The target is a toxin from Pseudomonadota, or possibly one domain of it.

Target sequence: MPYTLSKKAEQDLISIFVDGAQQFGEMQARKYHSELKMVFELLAENPLANRERVEFFPPIRIHPHKAHLLVYAADVSQGVYFVRILHQREDWRNTTFLGS

The site is a mostly helical surface with a short strand alongside, mixing hydrophobic side chains with charged and polar ones. A 94-residue minibinder meets it mainly through its first and third helices.

Starting binder: MKLDDDESELIKEAIILAVDKFEEKHYFRVFLNPEATKEIYKELEELVREVAKDMGIKLSDSQFEFFVELAFFLFSTRSNKRYKEFKEKNLLRE

Here is the predicted structure of the unmutated complex.
Amino acid sequence: MPYTLSKKAEQDLISIFVDGAQQFGEMQARKYHSELKMVFELLAENPLANRERVEFFPPIRIHPHKAHLLVYAADVSQGVYFVRILHQREDWRNTTFLGS
Amino acid sequence: MKLDDDESELIKEAIILAVDKFEEKHYFRVFLNPEATKEIYKELEELVREVAKDMGIKLSDSQFEFFVELAFFLFSTRSNKRYKEFKEKNLLRE
Repeated sequence: MPYTLSKKAEQDLISIFVDGAQQFGEMQARKYHSELKMVFELLAENPLANRERVEFFPPIRIHPHKAHLLVYAADVSQGVYFVRILHQREDWRNTTFLGS
Repeated sequence: MKLDDDESELIKEAIILAVDKFEEKHYFRVFLNPEATKEIYKELEELVREVAKDMGIKLSDSQFEFFVELAFFLFSTRSNKRYKEFKEKNLLRE
């Protein structure tokens, strides 16, 4: 089951890698990037695993992984569309997640 | 990798630019010919060098490898989306 990323999620991922390499070194940043890719694949294989949160507009699903929240939309036929990859300290509870 | 804030932002922009430029030239190639992956990867390496040069970014060998790997990953995820959209519009007549 494939997955895709929004333009903002791509920017989020790039920032995680670049900033992570600066903060923790390239080896740790590469490891974390590999972990995120495995989580993307896991969620793509189980697109409905996390509950749909209709309190957000549009409705989204959230999967926490370490310091980040993977924000995505999912459909059995369409797969997983990652909308954002946010740091948990960001004010995500008041965010709208309109597609990019 | 040790970057100041301005260098970090420039590298982030360069990665996006490289993926955008590469997608414009080569979307579908990964799906249409998986055996061309090594050739496609080399073309991406050349593009990354060009983008870095144009933006005045100096990359160590390991930074270059990271840049290319990330750009290839993003290109690949975009190619999946583009191929799916193409099939849904029945442009392949399948």

All structures and effects on binding described here come from computation, not experiment. Each variant is compared with the parent sequence, the best design so far. Residues belong to the binder unless labelled as the target's.

## Variant 1

In helix 3, F66 packs against target F17, E26 and R30, and L70 against target I14 and F17. How do the larger rings of F66W/L70Y fare?

Prediction: The pair is expected to hurt binding. Both rings form hydrogen bonds, but W66 loses target R30, and F73 loses target F40. The added bulk may shift the helix.

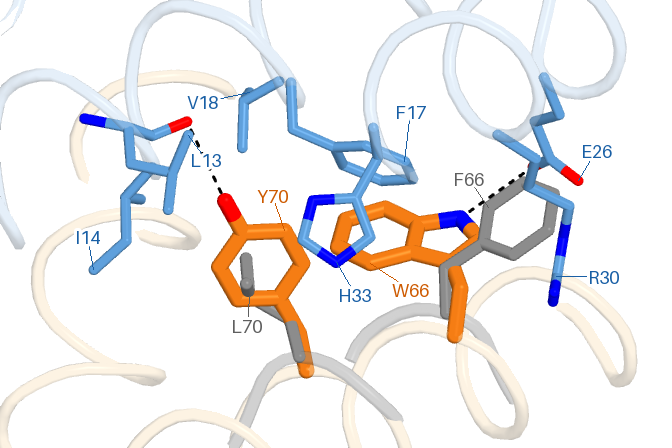
F66W/L70Y near target I14, F17, E26 and R30, with old side chains gray, new ones orange and target residues blue. The close-ups each come from a single predicted structure, whose polar contacts are dashed; some don't hold up in repeat predictions, and the text doesn't count them.

## Variant 2

Further along helix 3, L74 touches target E10 and I14, while R78, near target K7, forms a salt bridge with E10. What does L74V/R78I do?

Prediction: Binding is predicted to weaken sharply. The shorter valine misses target I14, and isoleucine cannot form the salt bridge. Either loss could be responsible.

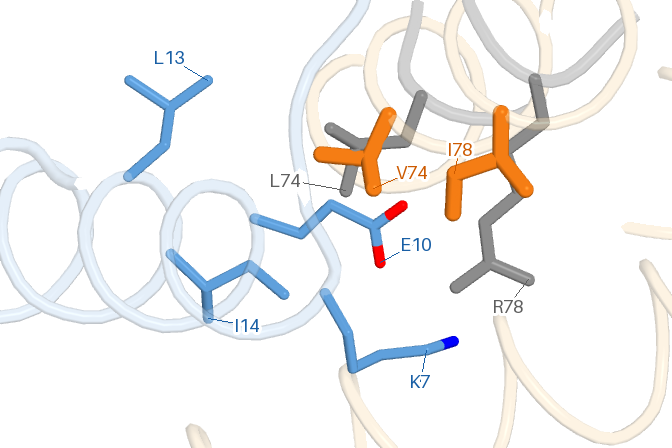
L74V/R78I beside target K7, E10 and I14.

## Variant 3

F66 rests on target F17, E26 and R30, and K81, also in helix 3, on target T4. What follows from F66K/K81Q?

Prediction: This is a far poorer predicted binder, with no reliably modelled placement. Trading a packed ring for a positive charge near target R30 is a plausible cause, though K81Q may contribute.

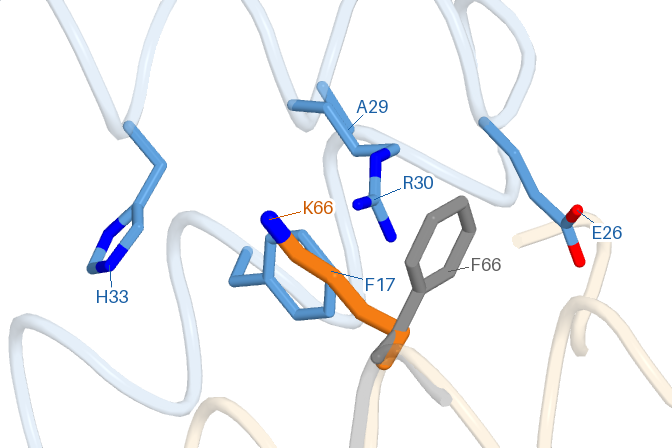
F66K near target F17, E26 and R30, with the variant laid onto the parent's pose.

## Variant 4

L3, in the opening loop, hydrogen-bonds through its backbone to target Q22, and Q63 in helix 3 only grazes target E26. What about L3Y/Q63L?

Prediction: The mutations are predicted to strengthen binding, and this becomes the parent sequence. Y3 keeps the backbone bond, and L63 packs against target E26. D5 also gains a hydrogen bond to target Q22, and I11 reaches target V18, suggesting a closer fit at this end.

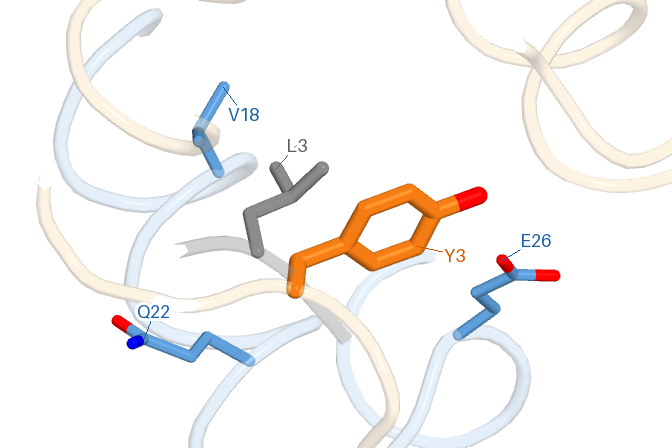
L3Y near target V18, Q22 and E26.

## Variant 5

In helix 3, S62 hydrogen-bonds to target E26, and F73 nestles among target Y3, L13, K37 and F40. How does S62Y/F73Y compare?

Prediction: Expected binding is about the same, so the parent stays. Y62 lies against target E26, M27 and R30. Y73 hydrogen-bonds to target Y3 but leaves L13 and F40, so gains and losses may cancel.

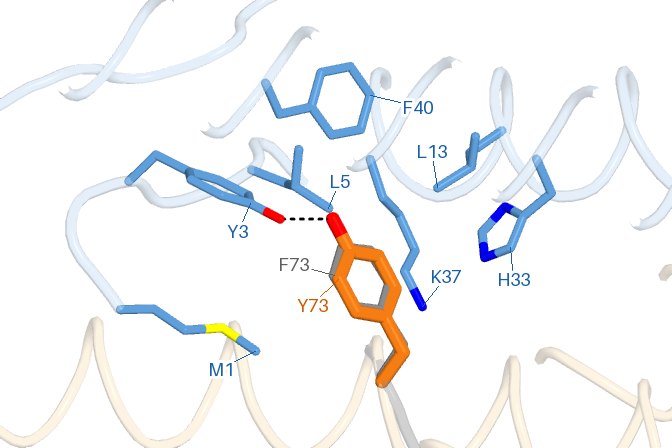
F73Y among target Y3, L13, K37 and F40.

## Variant 6

L63 packs against target E26, and R78 pairs with target E10. What happens with L63I/R78Q?

Prediction: The pair is predicted to diminish binding greatly. I63 keeps its contact, while Q78 trades the salt bridge for hydrogen bonds to target E10 and the L5 backbone. As in variant 2, the lost charge is a suspect, though K84 also loses contacts here.

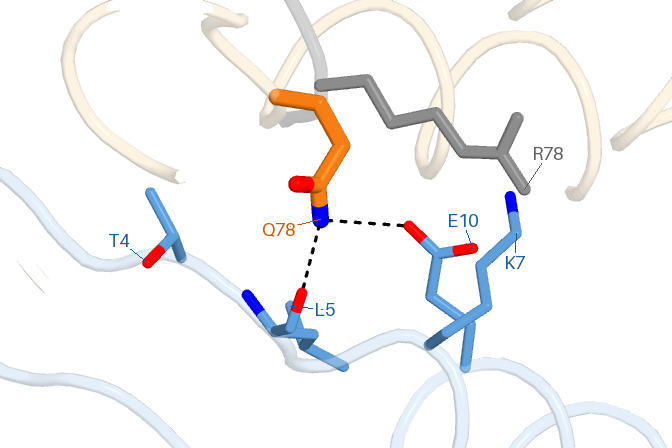
R78Q beside target L5, K7 and E10.

## Variant 7

D5 in helix 1 hydrogen-bonds to target Q22, and K84 in helix 3 to the backbone of target Q78. What is the effect of D5A/K84Q?

Prediction: Computed binding hardly changes, and the parent stays. A5 only brushes target Q22, and Q84 moves to target P2. Both original bonds appear dispensable.

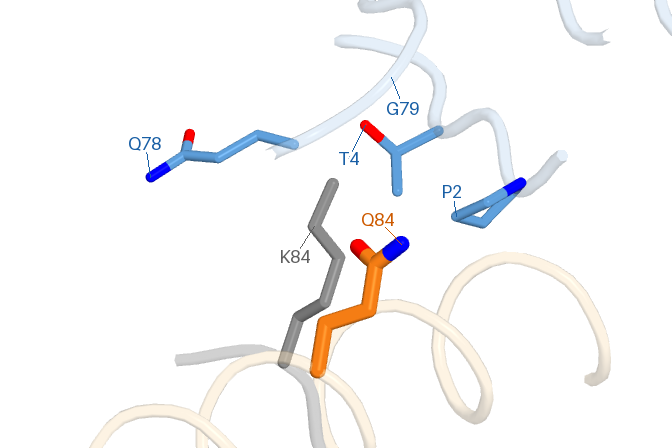
K84Q near target P2 and Q78.

## Variant 8

L70 sits on target I14 and F17, while E88, late in helix 3, scarcely reaches target Q78. How does L70P/E88D fare?

Prediction: This variant is a better predicted binder and becomes the parent sequence. P70 retains both contacts, and D88 makes no lasting ones. F66 gains target A21 and E26 while losing H33. Proline usually disrupts helices, but here a slight bend might improve the fit; neither mutation is tested alone.

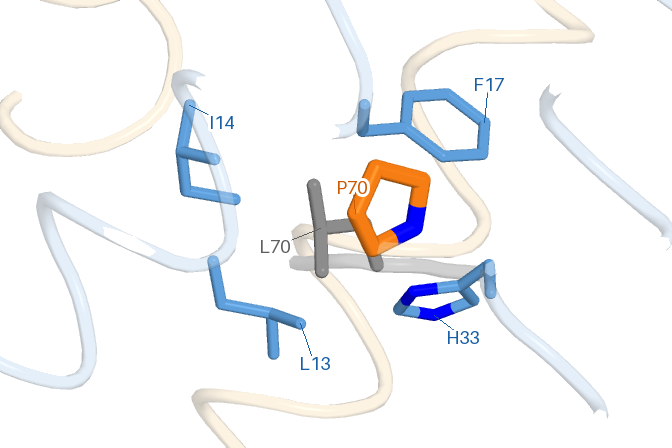
L70P against target I14 and F17.

## Variant 9

M1, in the opening loop, skims target A21 and Q22, and L74 packs against target E10 and I14. What does M1N/L74I change?

Prediction: Expected binding holds level, leaving the parent in place. N1 has no stable contact. I74 keeps both partners, suggesting that it is long enough to replace leucine.

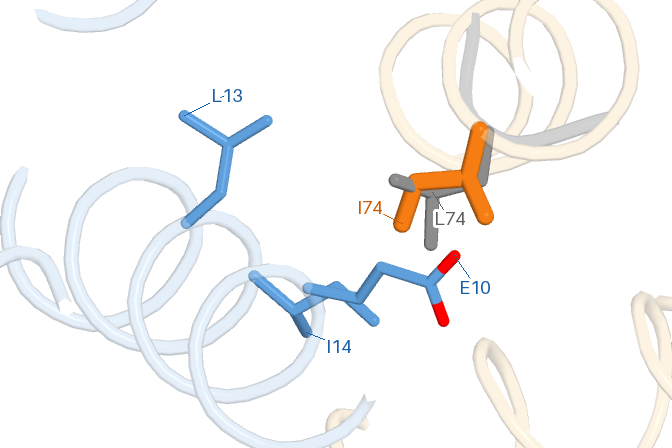
L74I beside target E10 and I14.

## Variant 10

L63 touches target E26, and E69 in helix 3 forms salt bridges with target R30 and K37. What comes of L63H/E69K?

Prediction: The pair is expected to hurt binding badly. Both new side chains make only glancing contact. Reversing the charge beside two positive target residues is the likelier cause, although lost packing at 63 may add to it.

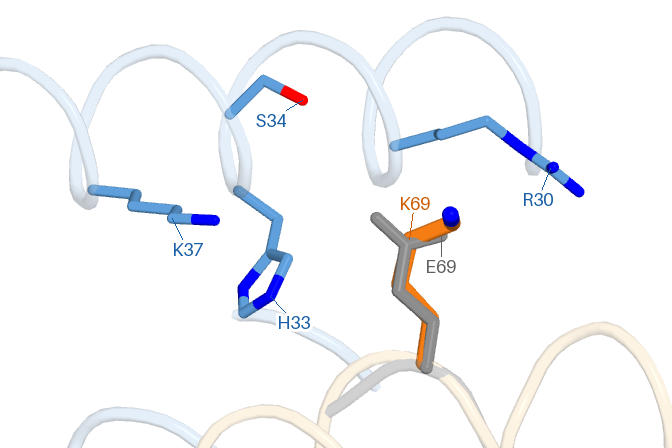
E69K near target R30, H33 and K37.

## Variant 11

F73 contacts target Y3, L13, K37 and F40, and its neighbour L74 contacts target E10 and I14. What if they swap, as F73L/L74F?

Prediction: The swap is predicted to weaken binding. F74 adds target L5 and L13, but L73 reaches only target L5 and K37. A ring at 74 apparently cannot make up for the one removed from 73.

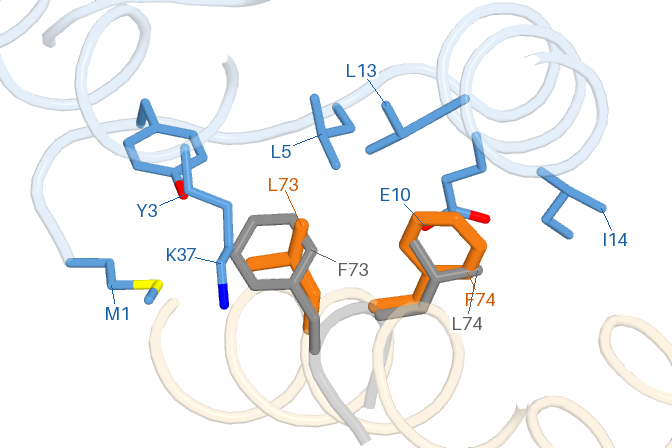
F73L/L74F among target Y3, L5, L13, I14 and K37.

## Variant 12

F66 now covers target F17, A21, E26 and R30, while F73 lies against target Y3, L13, K37 and F40. How does F66W/F73Y do?

Prediction: The result is a poorer predicted binder. Y73 keeps those partners and hydrogen-bonds to target Y3, whereas W66 loses target F17 and A21. Variants 1 and 5 also point toward tryptophan as the likelier problem.

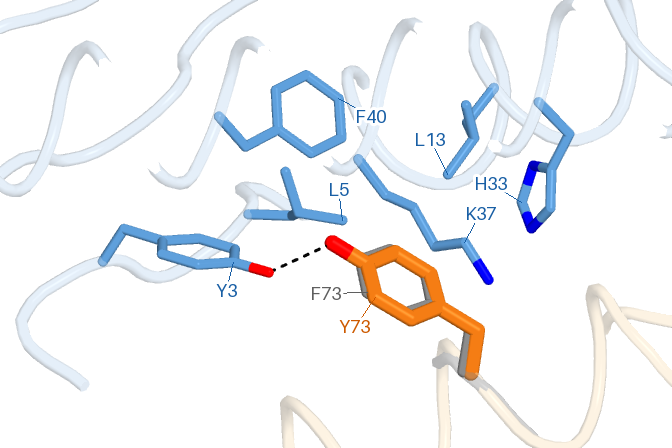
F73Y near target Y3, L13, H33 and F40.

## Variant 13

M1 brushes target A21 and Q22, and S62 now has no persistent contact. Does M1N/S62G matter?

Prediction: Modelled binding is essentially unchanged, so the parent stays. N1 grazes target Q22 and G62 makes no stable contact, consistent with both being peripheral.

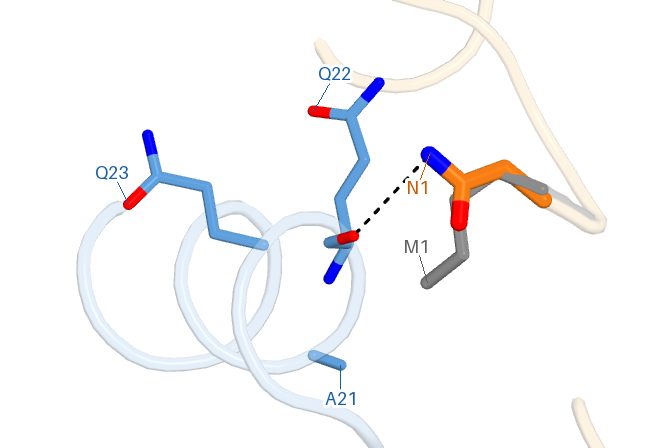
M1N near target A21 and Q22.

## Variant 14

S8 in helix 1 hydrogen-bonds to target Q22, and K84 touches target P2. What does S8L/K84R bring?

Prediction: No real change in binding is expected, and the parent remains. L8 packs against target Q22 and R84 keeps target P2. Y3 loses several contacts, and why this costs so little is unclear.

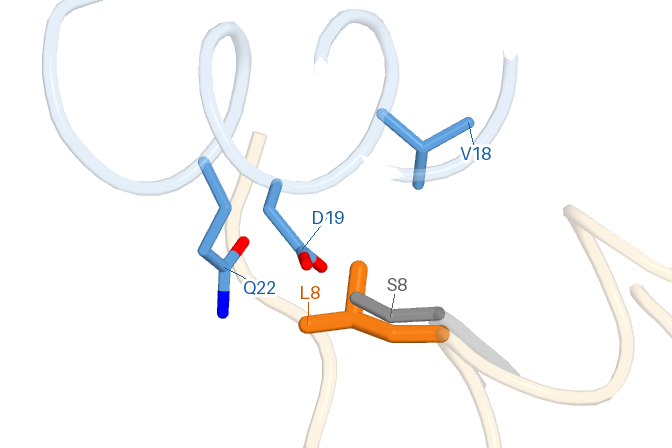
S8L beside target V18, D19 and Q22.

## Variant 15

Neither E39 in helix 2 nor E85 in helix 3 consistently touches the target. What about E39K/E85D?

Prediction: The variant matches the parent in computed binding and is set aside. Both positions stay off the interface, which probably explains why even a charge reversal is tolerated.

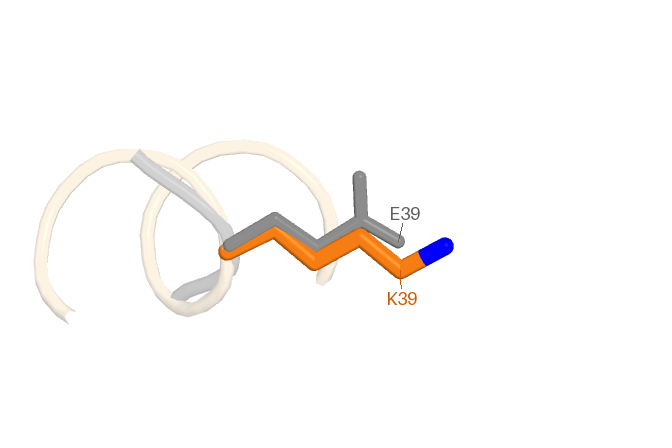
E39K, with no target residue close enough to be drawn.

## Variant 16

M1 lies loosely by target A21 and Q22, and D5 hydrogen-bonds to target Q22. How does M1L/D5T compare?

Prediction: Binding is predicted to stay much the same, and the parent is retained. L1 reaches target E26 while T5 only skims target Q22, again suggesting a tolerant edge.

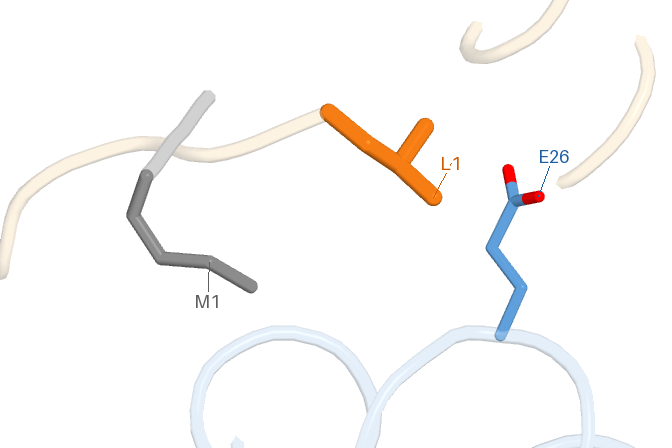
M1L near target E26, with the old binder laid onto the new pose.

## What the target wants

The best design is variant 8, carrying L3Y/Q63L/L70P/E88D. It is a better predicted binder than the start, with a confidently modelled interface.

Final binder: MKYDDDESELIKEAIILAVDKFEEKHYFRVFLNPEATKEIYKELEELVREVAKDMGIKLSDSLFEFFVEPAFFLFSTRSNKRYKEFKDKNLLRE

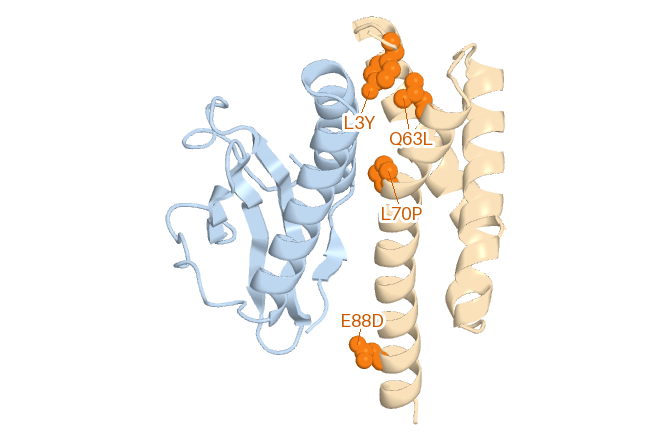
The final complex, with the target pale blue, the binder pale orange and side chains that differ from the start as orange spheres.

The predictions favor a hydrophobic face on helix 3: phenylalanine at 66 against target F17, compact proline at 70, an aromatic ring at 73 by target L13 and F40, and leucine or isoleucine at 74 reaching target I14. Complementary charges flank it, with E69 facing target R30 and K37, and R78 facing target E10. Helix 1 adds I11, K12, I15 and I16 over target I14 and V18, though these are never varied. Y3 and L63 are favored together near target Q22 and E26.

The predictions disfavor tryptophan or lysine at 66, tyrosine at 70, smaller side chains at 73 or 74, a positive charge at 69 and a neutral residue at 78. Positions 1, 5, 8, 39, 62, 84 and 85 appear tolerant. Because mutations always come in pairs, each single-position preference is an inference.